# Changing a minibinder side chain by side chain against an EthD domain protein

The surface covered by this binder was a helical stretch and the loop following it on an EthD domain-containing protein from Bacteroidota. It was charged at one end and largely nonpolar at the other. All structures and binding effects described here came from a prediction model, with no laboratory test behind them.

Target sequence: MKTKTGLLIVMLALLISCQQSSAPSLAFHKKGMIKVTIFYPNGEGKTFDMDYYINKHMPLVQRVYGNALKGLTIDKGIGGGSPDTPAPYMAIGHLYFENIAAYEEGLKKNRETFAADFPKYTNVMPVVQISEVIQ

Starting binder, 89 residues: NEYEELRKEAIKLTLEIIEVLEEKRAKAGGEDAAKLQKQIEAADELLMSLHFKPKAQGDDDEAAPGGMSRAELRKLIPVLRAILAALQQ

Predicted starting complex, target first:
Amino acid sequence: MKTKTGLLIVMLALLISCQQSSAPSLAFHKKGMIKVTIFYPNGEGKTFDMDYYINKHMPLVQRVYGNALKGLTIDKGIGGGSPDTPAPYMAIGHLYFENIAAYEEGLKKNRETFAADFPKYTNVMPVVQISEVIQ
Amino acid sequence: NEYEELRKEAIKLTLEIIEVLEEKRAKAGGEDAAKLQKQIEAADELLMSLHFKPKAQGDDDEAAPGGMSRAELRKLIPVLRAILAALQQ
Repeated sequence: MKTKTGLLIVMLALLISCQQSSAPSLAFHKKGMIKVTIFYPNGEGKTFDMDYYINKHMPLVQRVYGNALKGLTIDKGIGGGSPDTPAPYMAIGHLYFENIAAYEEGLKKNRETFAADFPKYTNVMPVVQISEVIQ
Repeated sequence: NEYEELRKEAIKLTLEIIEVLEEKRAKAGGEDAAKLQKQIEAADELLMSLHFKPKAQGDDDEAAPGGMSRAELRKLIPVLRAILAALQQ
């Protein structure tokens, strides 16, 4: 009787521990979403202020796009594809939209706002790719 | 000062050019729309470069990485005005 009660409590504690926080959801990364990727090339003399990007630029992007922006991620370059090679990009930003029009309308309305903010965090011209999420 | 006024004018003209190009692209199809899109992309690159800081020092002809010199801006303004006028017919 008492040993069965003690085992039940331990099993419940294990179940509670297994249900403890899971990884954040990336629900916006799903088939059919439009993904806009902004690459910031690495190289000699090139700079990127990650703190400004995270704390100023990307919040500005979120405000401008509002509900049209379904998600975003920010990557820091840490290396190339071969051992001991530098990352080709200092940073990469990913923006997720339901469709291309949502991205293009926000860009058209806010083109100058984005253009004026780039030099506050980088000295490079970004490379932009628009993709459809397949999987 | 002269540099900032030139830069503001170039930005204004470039934004006007982009607006007209986008209006034309919205009405175009196929190959014509693709050509207009490449022109918009080039104008976007110019717009971004106009926001980068120049080299500090006098009336320099050398541009900082991603920026334009004063001499380049002086040459650019008449070209932008001609492009805009041609686009507006």

On the charged side, the binder's Glu22 and Asp44 formed salt bridges with the target's Arg111, while Leu15, Ile18 and Leu47 packed around Arg111, Glu112 and Ala115. The binder's His51 hydrogen-bonded to Glu112, and its Met48 and Phe52 covered the target's nonpolar patch around Phe118, Pro119 and Met125. Throughout, residues numbered above 100 belong to the target and the rest to the binder.

Each variant was built on and compared with the best design up to that point, called the template.

## Variant 1

Glu22 to Gly, Ile40 to Val, Phe52 to Asn and Pro65 to Asp together scored far below the starting design. The model could not place this binder reliably. Glu22 in helix 1 had paired with Arg111, and the loop residue Phe52 had rested on Pro119 and Asn123, whereas Ile40 and Pro65 had made little or no contact. Losing both a charge and an aromatic ring was a plausible cause, though neither was tested separately here.

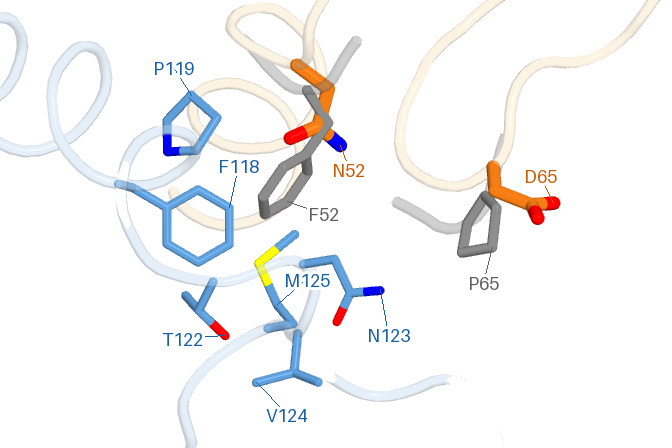
Phe52 to Asn and Pro65 to Asp beside target Phe118, Pro119 and Asn123, with old side chains gray, new ones orange and target residues blue. Dashes in these pictures mark polar contacts in a single prediction; the description keeps to bonds found in a majority of the models.

## Variant 2

The combination of Leu15 to Arg, Glu45 to Val, Met48 to Val and Phe52 to Ile was computed to be strongly unfavorable. No dependable complex emerged. Met48, in helix 2, had reached Phe118, Met125 and Pro126, and Glu45 had also touched Met125. Shortening residues 48 and 52 may have left that patch poorly covered, but the charge changes at 15 and 45 could also have mattered.

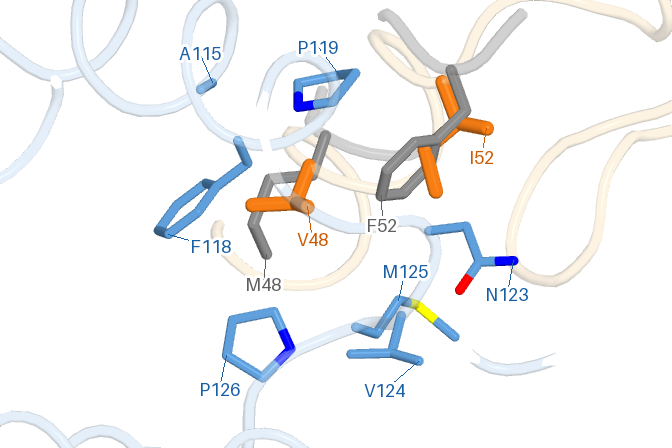
Phe52 to Ile and Met48 to Val near target Phe118, Pro119, Met125 and Pro126.

## Variant 3

Leu15 to Tyr, on its own, made the design less likely to bind, by the model. Leucine had packed against Glu112 from helix 1, and with tyrosine the binding position became uncertain. A long, rigid ring may have fitted this spot less well than a compact aliphatic group, although no trustworthy structure showed it.

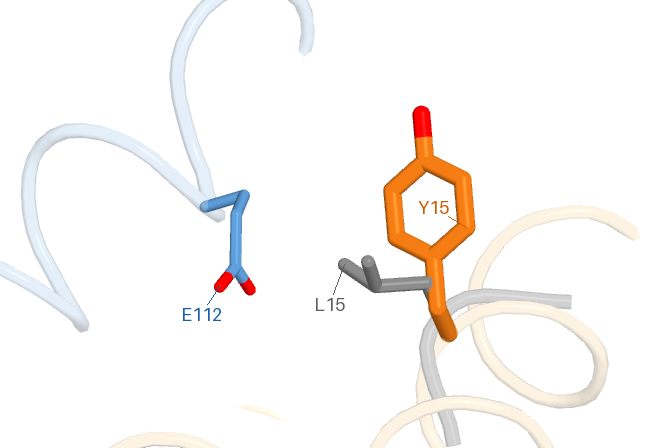
Leu15 to Tyr next to target Glu112.

## Variant 4

With Leu15 to Tyr, Glu22 to Lys, Ile40 to Val and Leu47 to Trp, the design scored well below the template. Its placement was again unreliable. Besides repeating the tyrosine, it put a positive charge where Glu22 had attracted Arg111, and a large ring where Leu47 had nestled against Arg111 and Ala115. Repulsion and crowding were both possible.

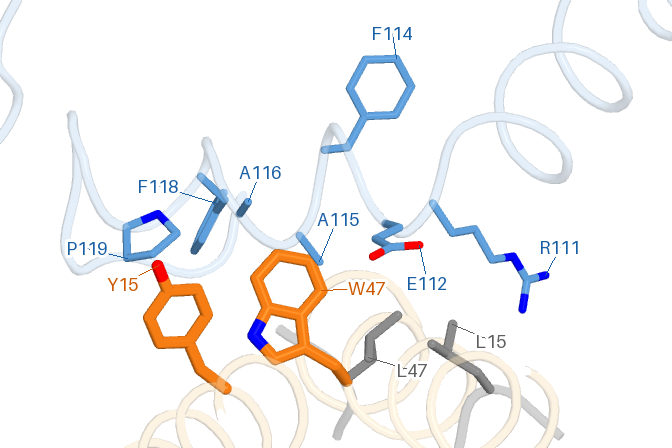
Leu47 to Trp and Leu15 to Tyr around target Arg111, Glu112 and Ala115.

## Variant 5

Ile18 to Ala scored above the template and replaced it. The small alanine in helix 1 still packed on Arg111, as isoleucine had, and Phe52 picked up a contact with Val124. Trimming the side chain may have given the arginine more room and let the binder settle closer. Alanine also suits a helix better than the β-branched isoleucine does.

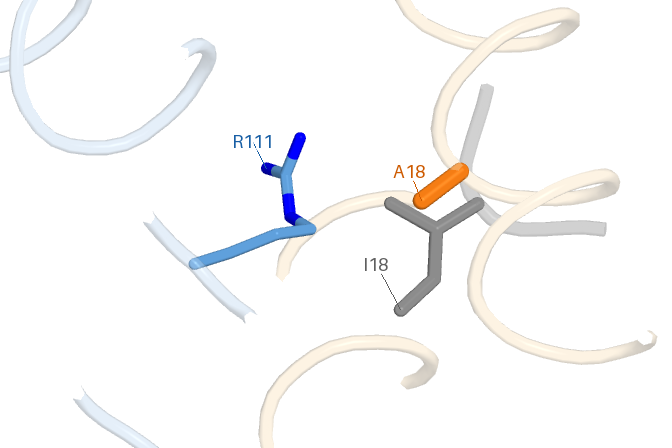
Ile18 to Ala beside target Arg111.

## Variant 6

On the Ala18 template, Ile11 to Gln, Leu15 to Ile, Glu45 to Asp and Leu47 to Gln left the binder much less likely to bind, by the model. No well-defined complex was found. Ile11 and Glu45 had only grazed the target, but the two leucines had both packed on Arg111. Altering the shape of one and making the other polar could have spoiled the greasy support for the arginine's carbon chain.

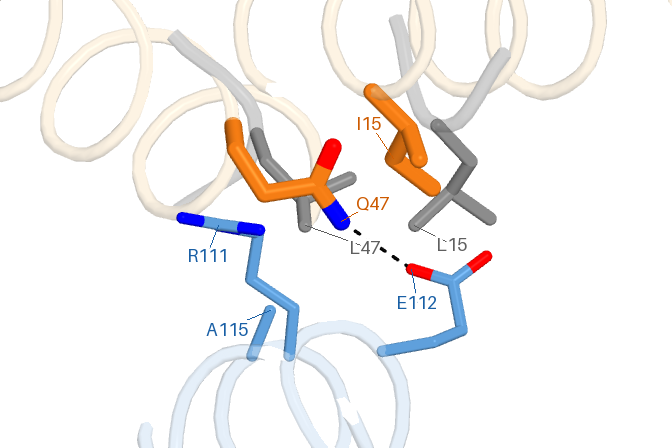
Leu47 to Gln and Leu15 to Ile near target Arg111, Glu112 and Ala115.

## Variant 7

Asp44 to His, Glu45 to Met, Leu47 to Arg and Met48 to Ile, all in helix 2, were computed to be highly unfavorable as a set. The model settled on no convincing arrangement. The set removed the acid that Asp44 had offered Arg111 and added a positive charge nearby, while also reshaping the contact with Phe118 and Met125. This result could not apportion the loss among them.

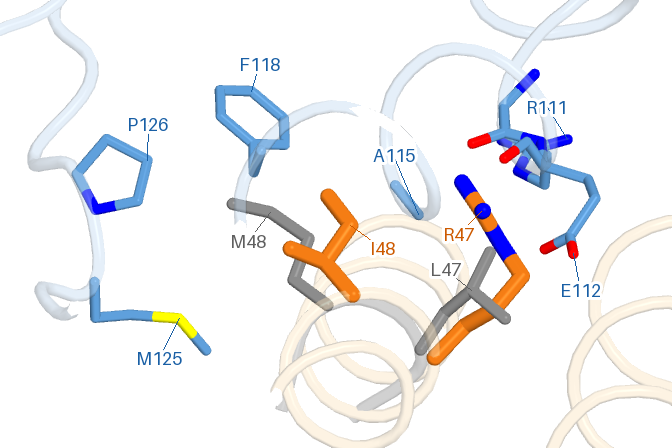
Met48 to Ile and Leu47 to Arg, overlaid on the template's pose, with target Arg111, Ala115, Phe118 and Met125.

## Variant 8

Ala64 to Ser scored about level with the template, which was retained. Neither side chain at this loop position made a lasting contact with the target, so the added hydroxyl apparently had nothing to contribute.

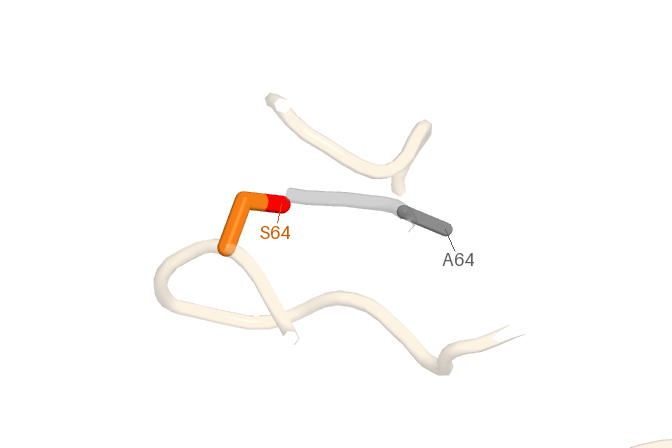
Ala64 to Ser in superposed binders, with no target residue near enough to draw.

## Variant 9

Met48 to Ile alone was computed to be favorable, and it joined Ala18 in the template. Isoleucine touched the same residues as methionine: Ala115, Phe118, Met125 and Pro126. The contacts therefore did not explain the gain, though a stiffer hydrophobic side chain might have filled the patch with less loss of freedom. The same change had been present in variant 7, which showed how a poor combination can conceal a useful member.

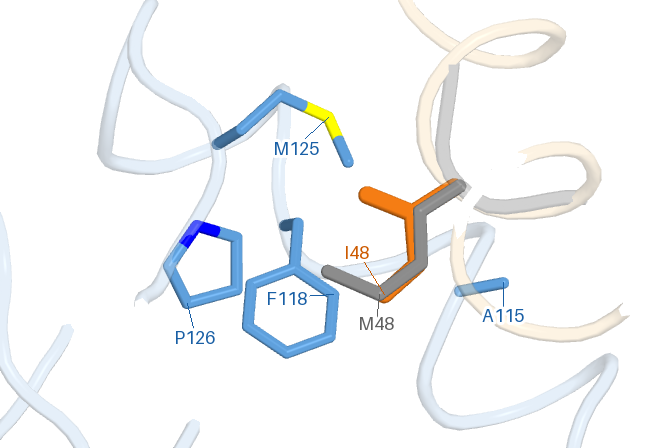
Met48 to Ile against target Ala115, Phe118, Met125 and Pro126.

## Variant 10

A variant carrying Glu22 to Phe, Asp44 to Asn, Glu45 to Arg and Ile48 to Val scored far below the new template. It could not be docked with confidence. Both acidic partners of Arg111 were gone, and asparagine, though shaped like aspartate, cannot form a salt bridge. Valine also offered the nonpolar patch one carbon less than isoleucine, so either part of the interface might have suffered.

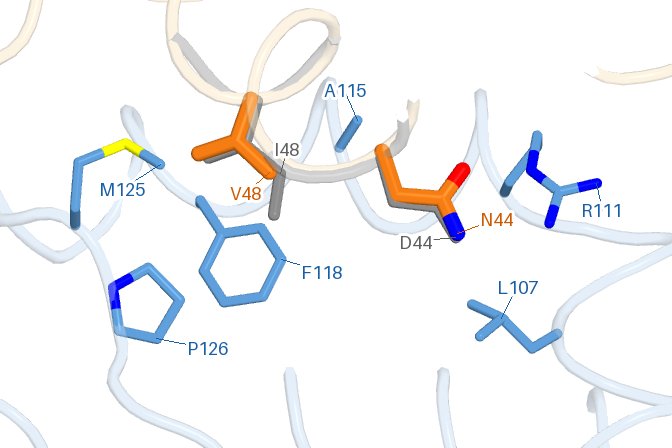
Ile48 to Val and Asp44 to Asn, overlaid on the template's pose, near target Arg111, Phe118 and Met125.

## Variant 11

By the model, Glu22 to Lys, Gln37 to Tyr, Leu47 to Ala and Pro65 to Leu made binding far less likely. The complex was poorly determined. Gln37 and Pro65 had merely brushed Glu104 and Asn123, respectively. The likelier suspects were the charge reversal facing Lys108 and Arg111, and the loss of Leu47's bulk over Ala115.

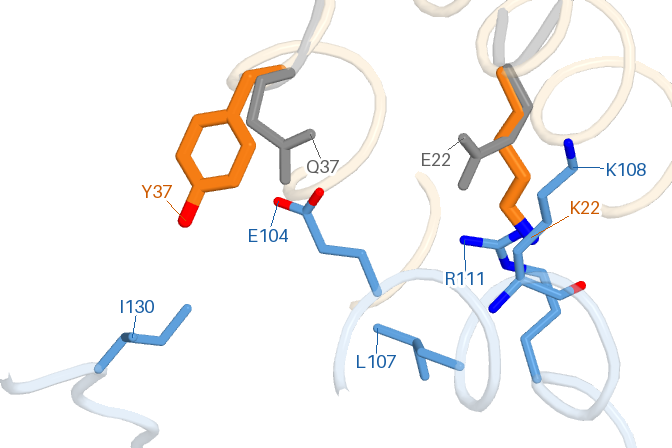
Glu22 to Lys and Gln37 to Tyr, overlaid on the template's pose, near target Glu104, Lys108 and Arg111.

## Variant 12

Lys55 to His was computed to be roughly neutral and was not kept. Neither residue engaged the target consistently from this loop position. A backbone hydrogen bond appeared between the binder's Gly66 and the target's Asn123, but it brought no clear predicted benefit.

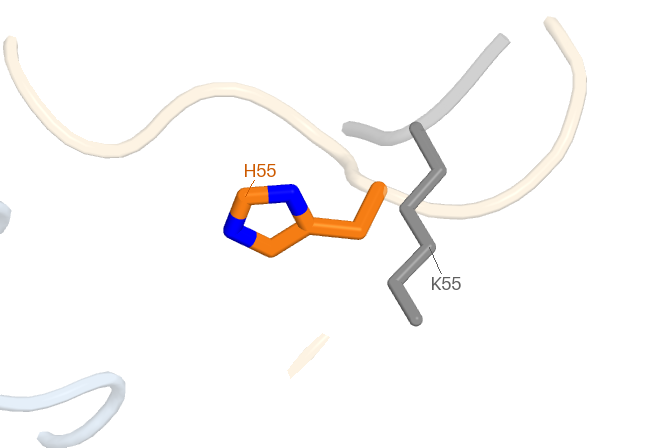
Lys55 to His, with no target residue within drawing distance.

## Variant 13

As a single change, Phe52 to Ile scored far below the template. The phenyl ring had spread across Phe118, Pro119, Thr122, Asn123, Val124 and Met125, whereas isoleucine reached only Pro119. Ile48 also lost Pro126, His51 traded packing on Pro119 for packing on Glu112, and the distant salt bridge from Arg25 to Glu104 disappeared. Hydrophobicity alone was evidently not enough: the broad, flat ring seemed to help seat the whole binder. This change might by itself have accounted for variant 2.

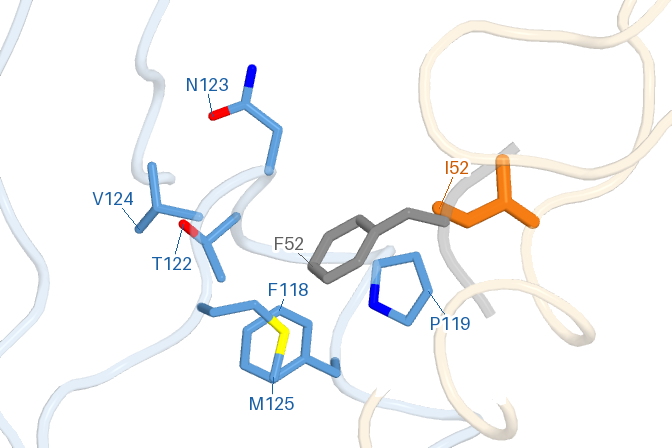
Phe52 to Ile against target Phe118, Pro119, Thr122, Asn123, Val124 and Met125.

## Variant 14

Leu47 to Arg was computed to be very unfavorable. On paper it gained a good deal, including a salt bridge with Glu112 and a hydrogen bond to the backbone of Arg111. However, it also put a positive charge close to Arg111 and gave up leucine's packing on Ala115, while Ile48 lost Pro126. Repulsion and poorer nonpolar packing probably outweighed the new polar bonds. Since tryptophan, glutamine and alanine had appeared here only alongside other changes, this was the first direct evidence for leucine's value.

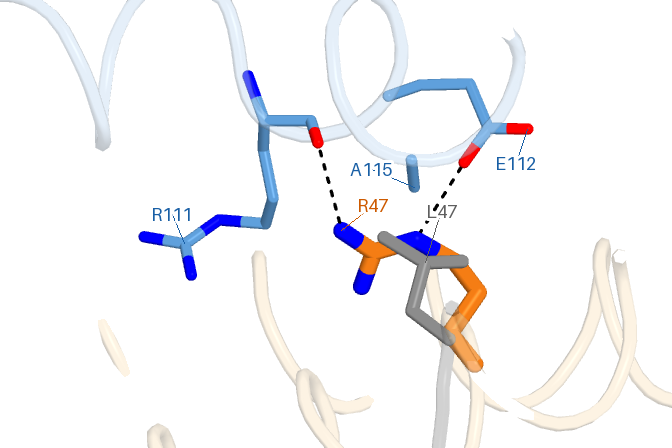
Leu47 to Arg among target Arg111, Glu112 and Ala115.

## Variant 15

Pro65 to His left the design about as likely to bind as before, by the model, so the template stood. Proline had made only glancing contact with Asn123, and histidine found no regular partner. This loop side chain appeared to add little to the interface.

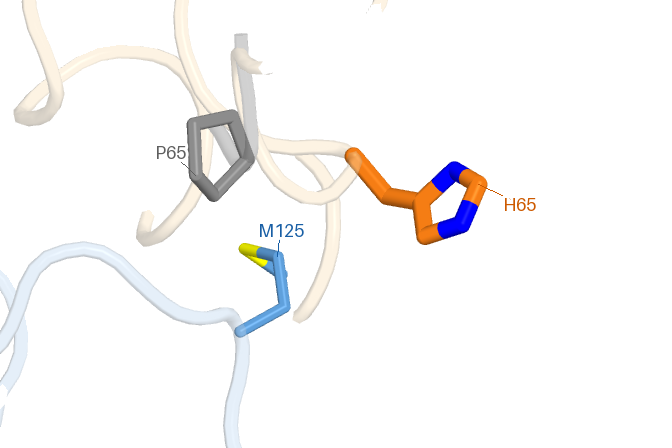
Pro65 to His in superposed binders, near target Met125.

## Variant 16

Together, Ile11 to His, Arg25 to Tyr, Leu47 to Phe and His51 to Val scored well below the template. The model gave no reliable binding position. Tyrosine could not replace Arg25's salt bridge to Glu104. Valine could not make His51's hydrogen bond to Glu112, and it had less surface to lay over Ala115, Ala116 and Pro119. With Leu47 also enlarged, no single cause could be assigned.

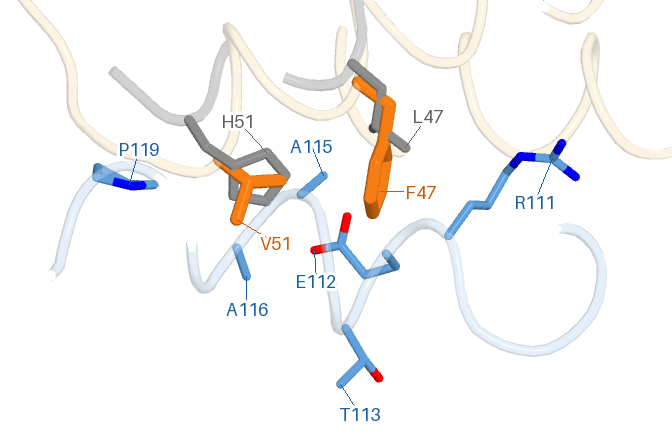
His51 to Val and Leu47 to Phe, overlaid on the template's pose, near target Arg111, Glu112, Ala115 and Pro119.

## Variant 17

Asp44 to Pro made the design much less likely to bind, by the model. The salt bridge to Arg111 vanished, and proline made no steady contact in its place. Leu15 lost its packing on Arg111 and Leu47 its packing on Ala115, although Glu45 gained some on Met125. Proline lacks the backbone NH that a helix needs, so distortion of helix 2 may have mattered as much as the missing charge.

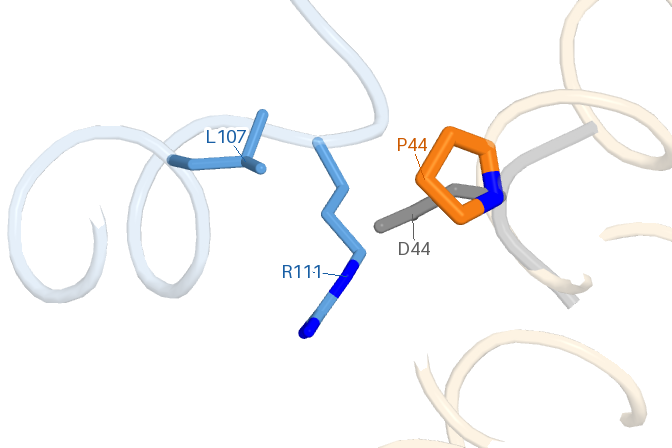
Asp44 to Pro near target Leu107 and Arg111.

## Variant 18

Arg25 to Lys, Ser49 to Lys, His51 to Tyr and Ala63 to Pro together scored above the template and were adopted. Lys25 preserved the salt bridge to Glu104, Lys49 packed on Met125 as serine had, and Pro63 stayed clear of the target. Tyr51 kept the hydrogen bond to Glu112 and the packing on Ala115, Ala116 and Pro119, while also packing on Glu112 itself.

Elsewhere, Gln37 gained packing on Glu104 and Asp44 on Arg111, though the binder's Glu41 came close to the like-charged Glu104. The larger ring at 51 was an appealing explanation, but no variant isolated any of these changes.

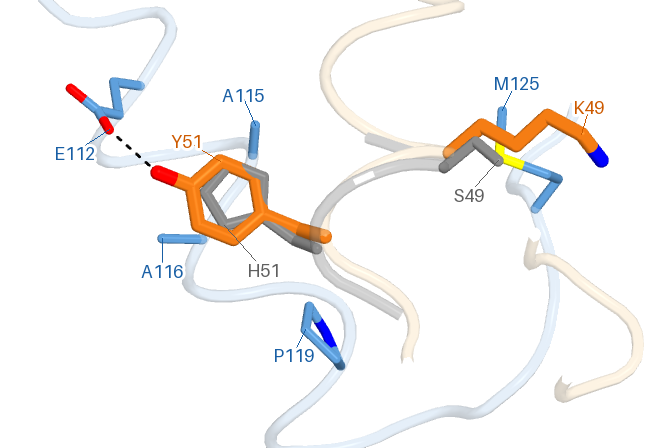
His51 to Tyr and Ser49 to Lys with target Glu112, Ala115, Ala116, Pro119 and Met125.

## The resulting design

Variant 18 was the best design overall. It scored far above the start, with a confidently predicted interface, and carried Ala18, Lys25, Ile48, Lys49, Tyr51 and Pro63.

Final binder: NEYEELRKEAIKLTLEIAEVLEEKKAKAGGEDAAKLQKQIEAADELLIKLYFKPKAQGDDDEPAPGGMSRAELRKLIPVLRAILAALQQ

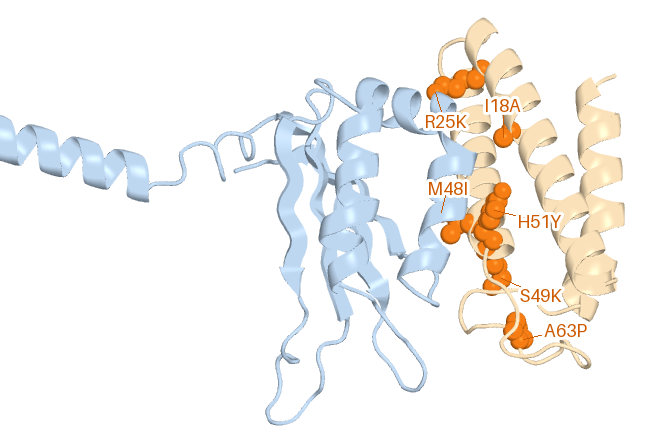
The whole final complex, with the target pale blue, the binder pale orange and side chains that differ from the start as orange spheres.

## What this target wanted from a binder

Around the target's Arg111, the predictions favored acids at binder positions 22 and 44, leucines at 15 and 47, and a small alanine at 18. The case for the acids was less direct, since Glu22 was changed only in groups and the one isolated replacement of Asp44 was proline.

Over the patch formed by Phe118, Pro119, Met125 and Pro126, they favored isoleucine over methionine at 48 and the broad phenylalanine ring at 52. The best-scoring design also had a ring able to hydrogen-bond to Glu112 at 51 and a positive charge facing Glu104 at 25, though neither position was tested alone.

The changes to avoid, by the model, were tyrosine at 15, proline at 44, a positive charge at 47 and a smaller aliphatic side chain such as isoleucine at 52. The single changes at loop positions 55, 64 and 65 made little predicted difference.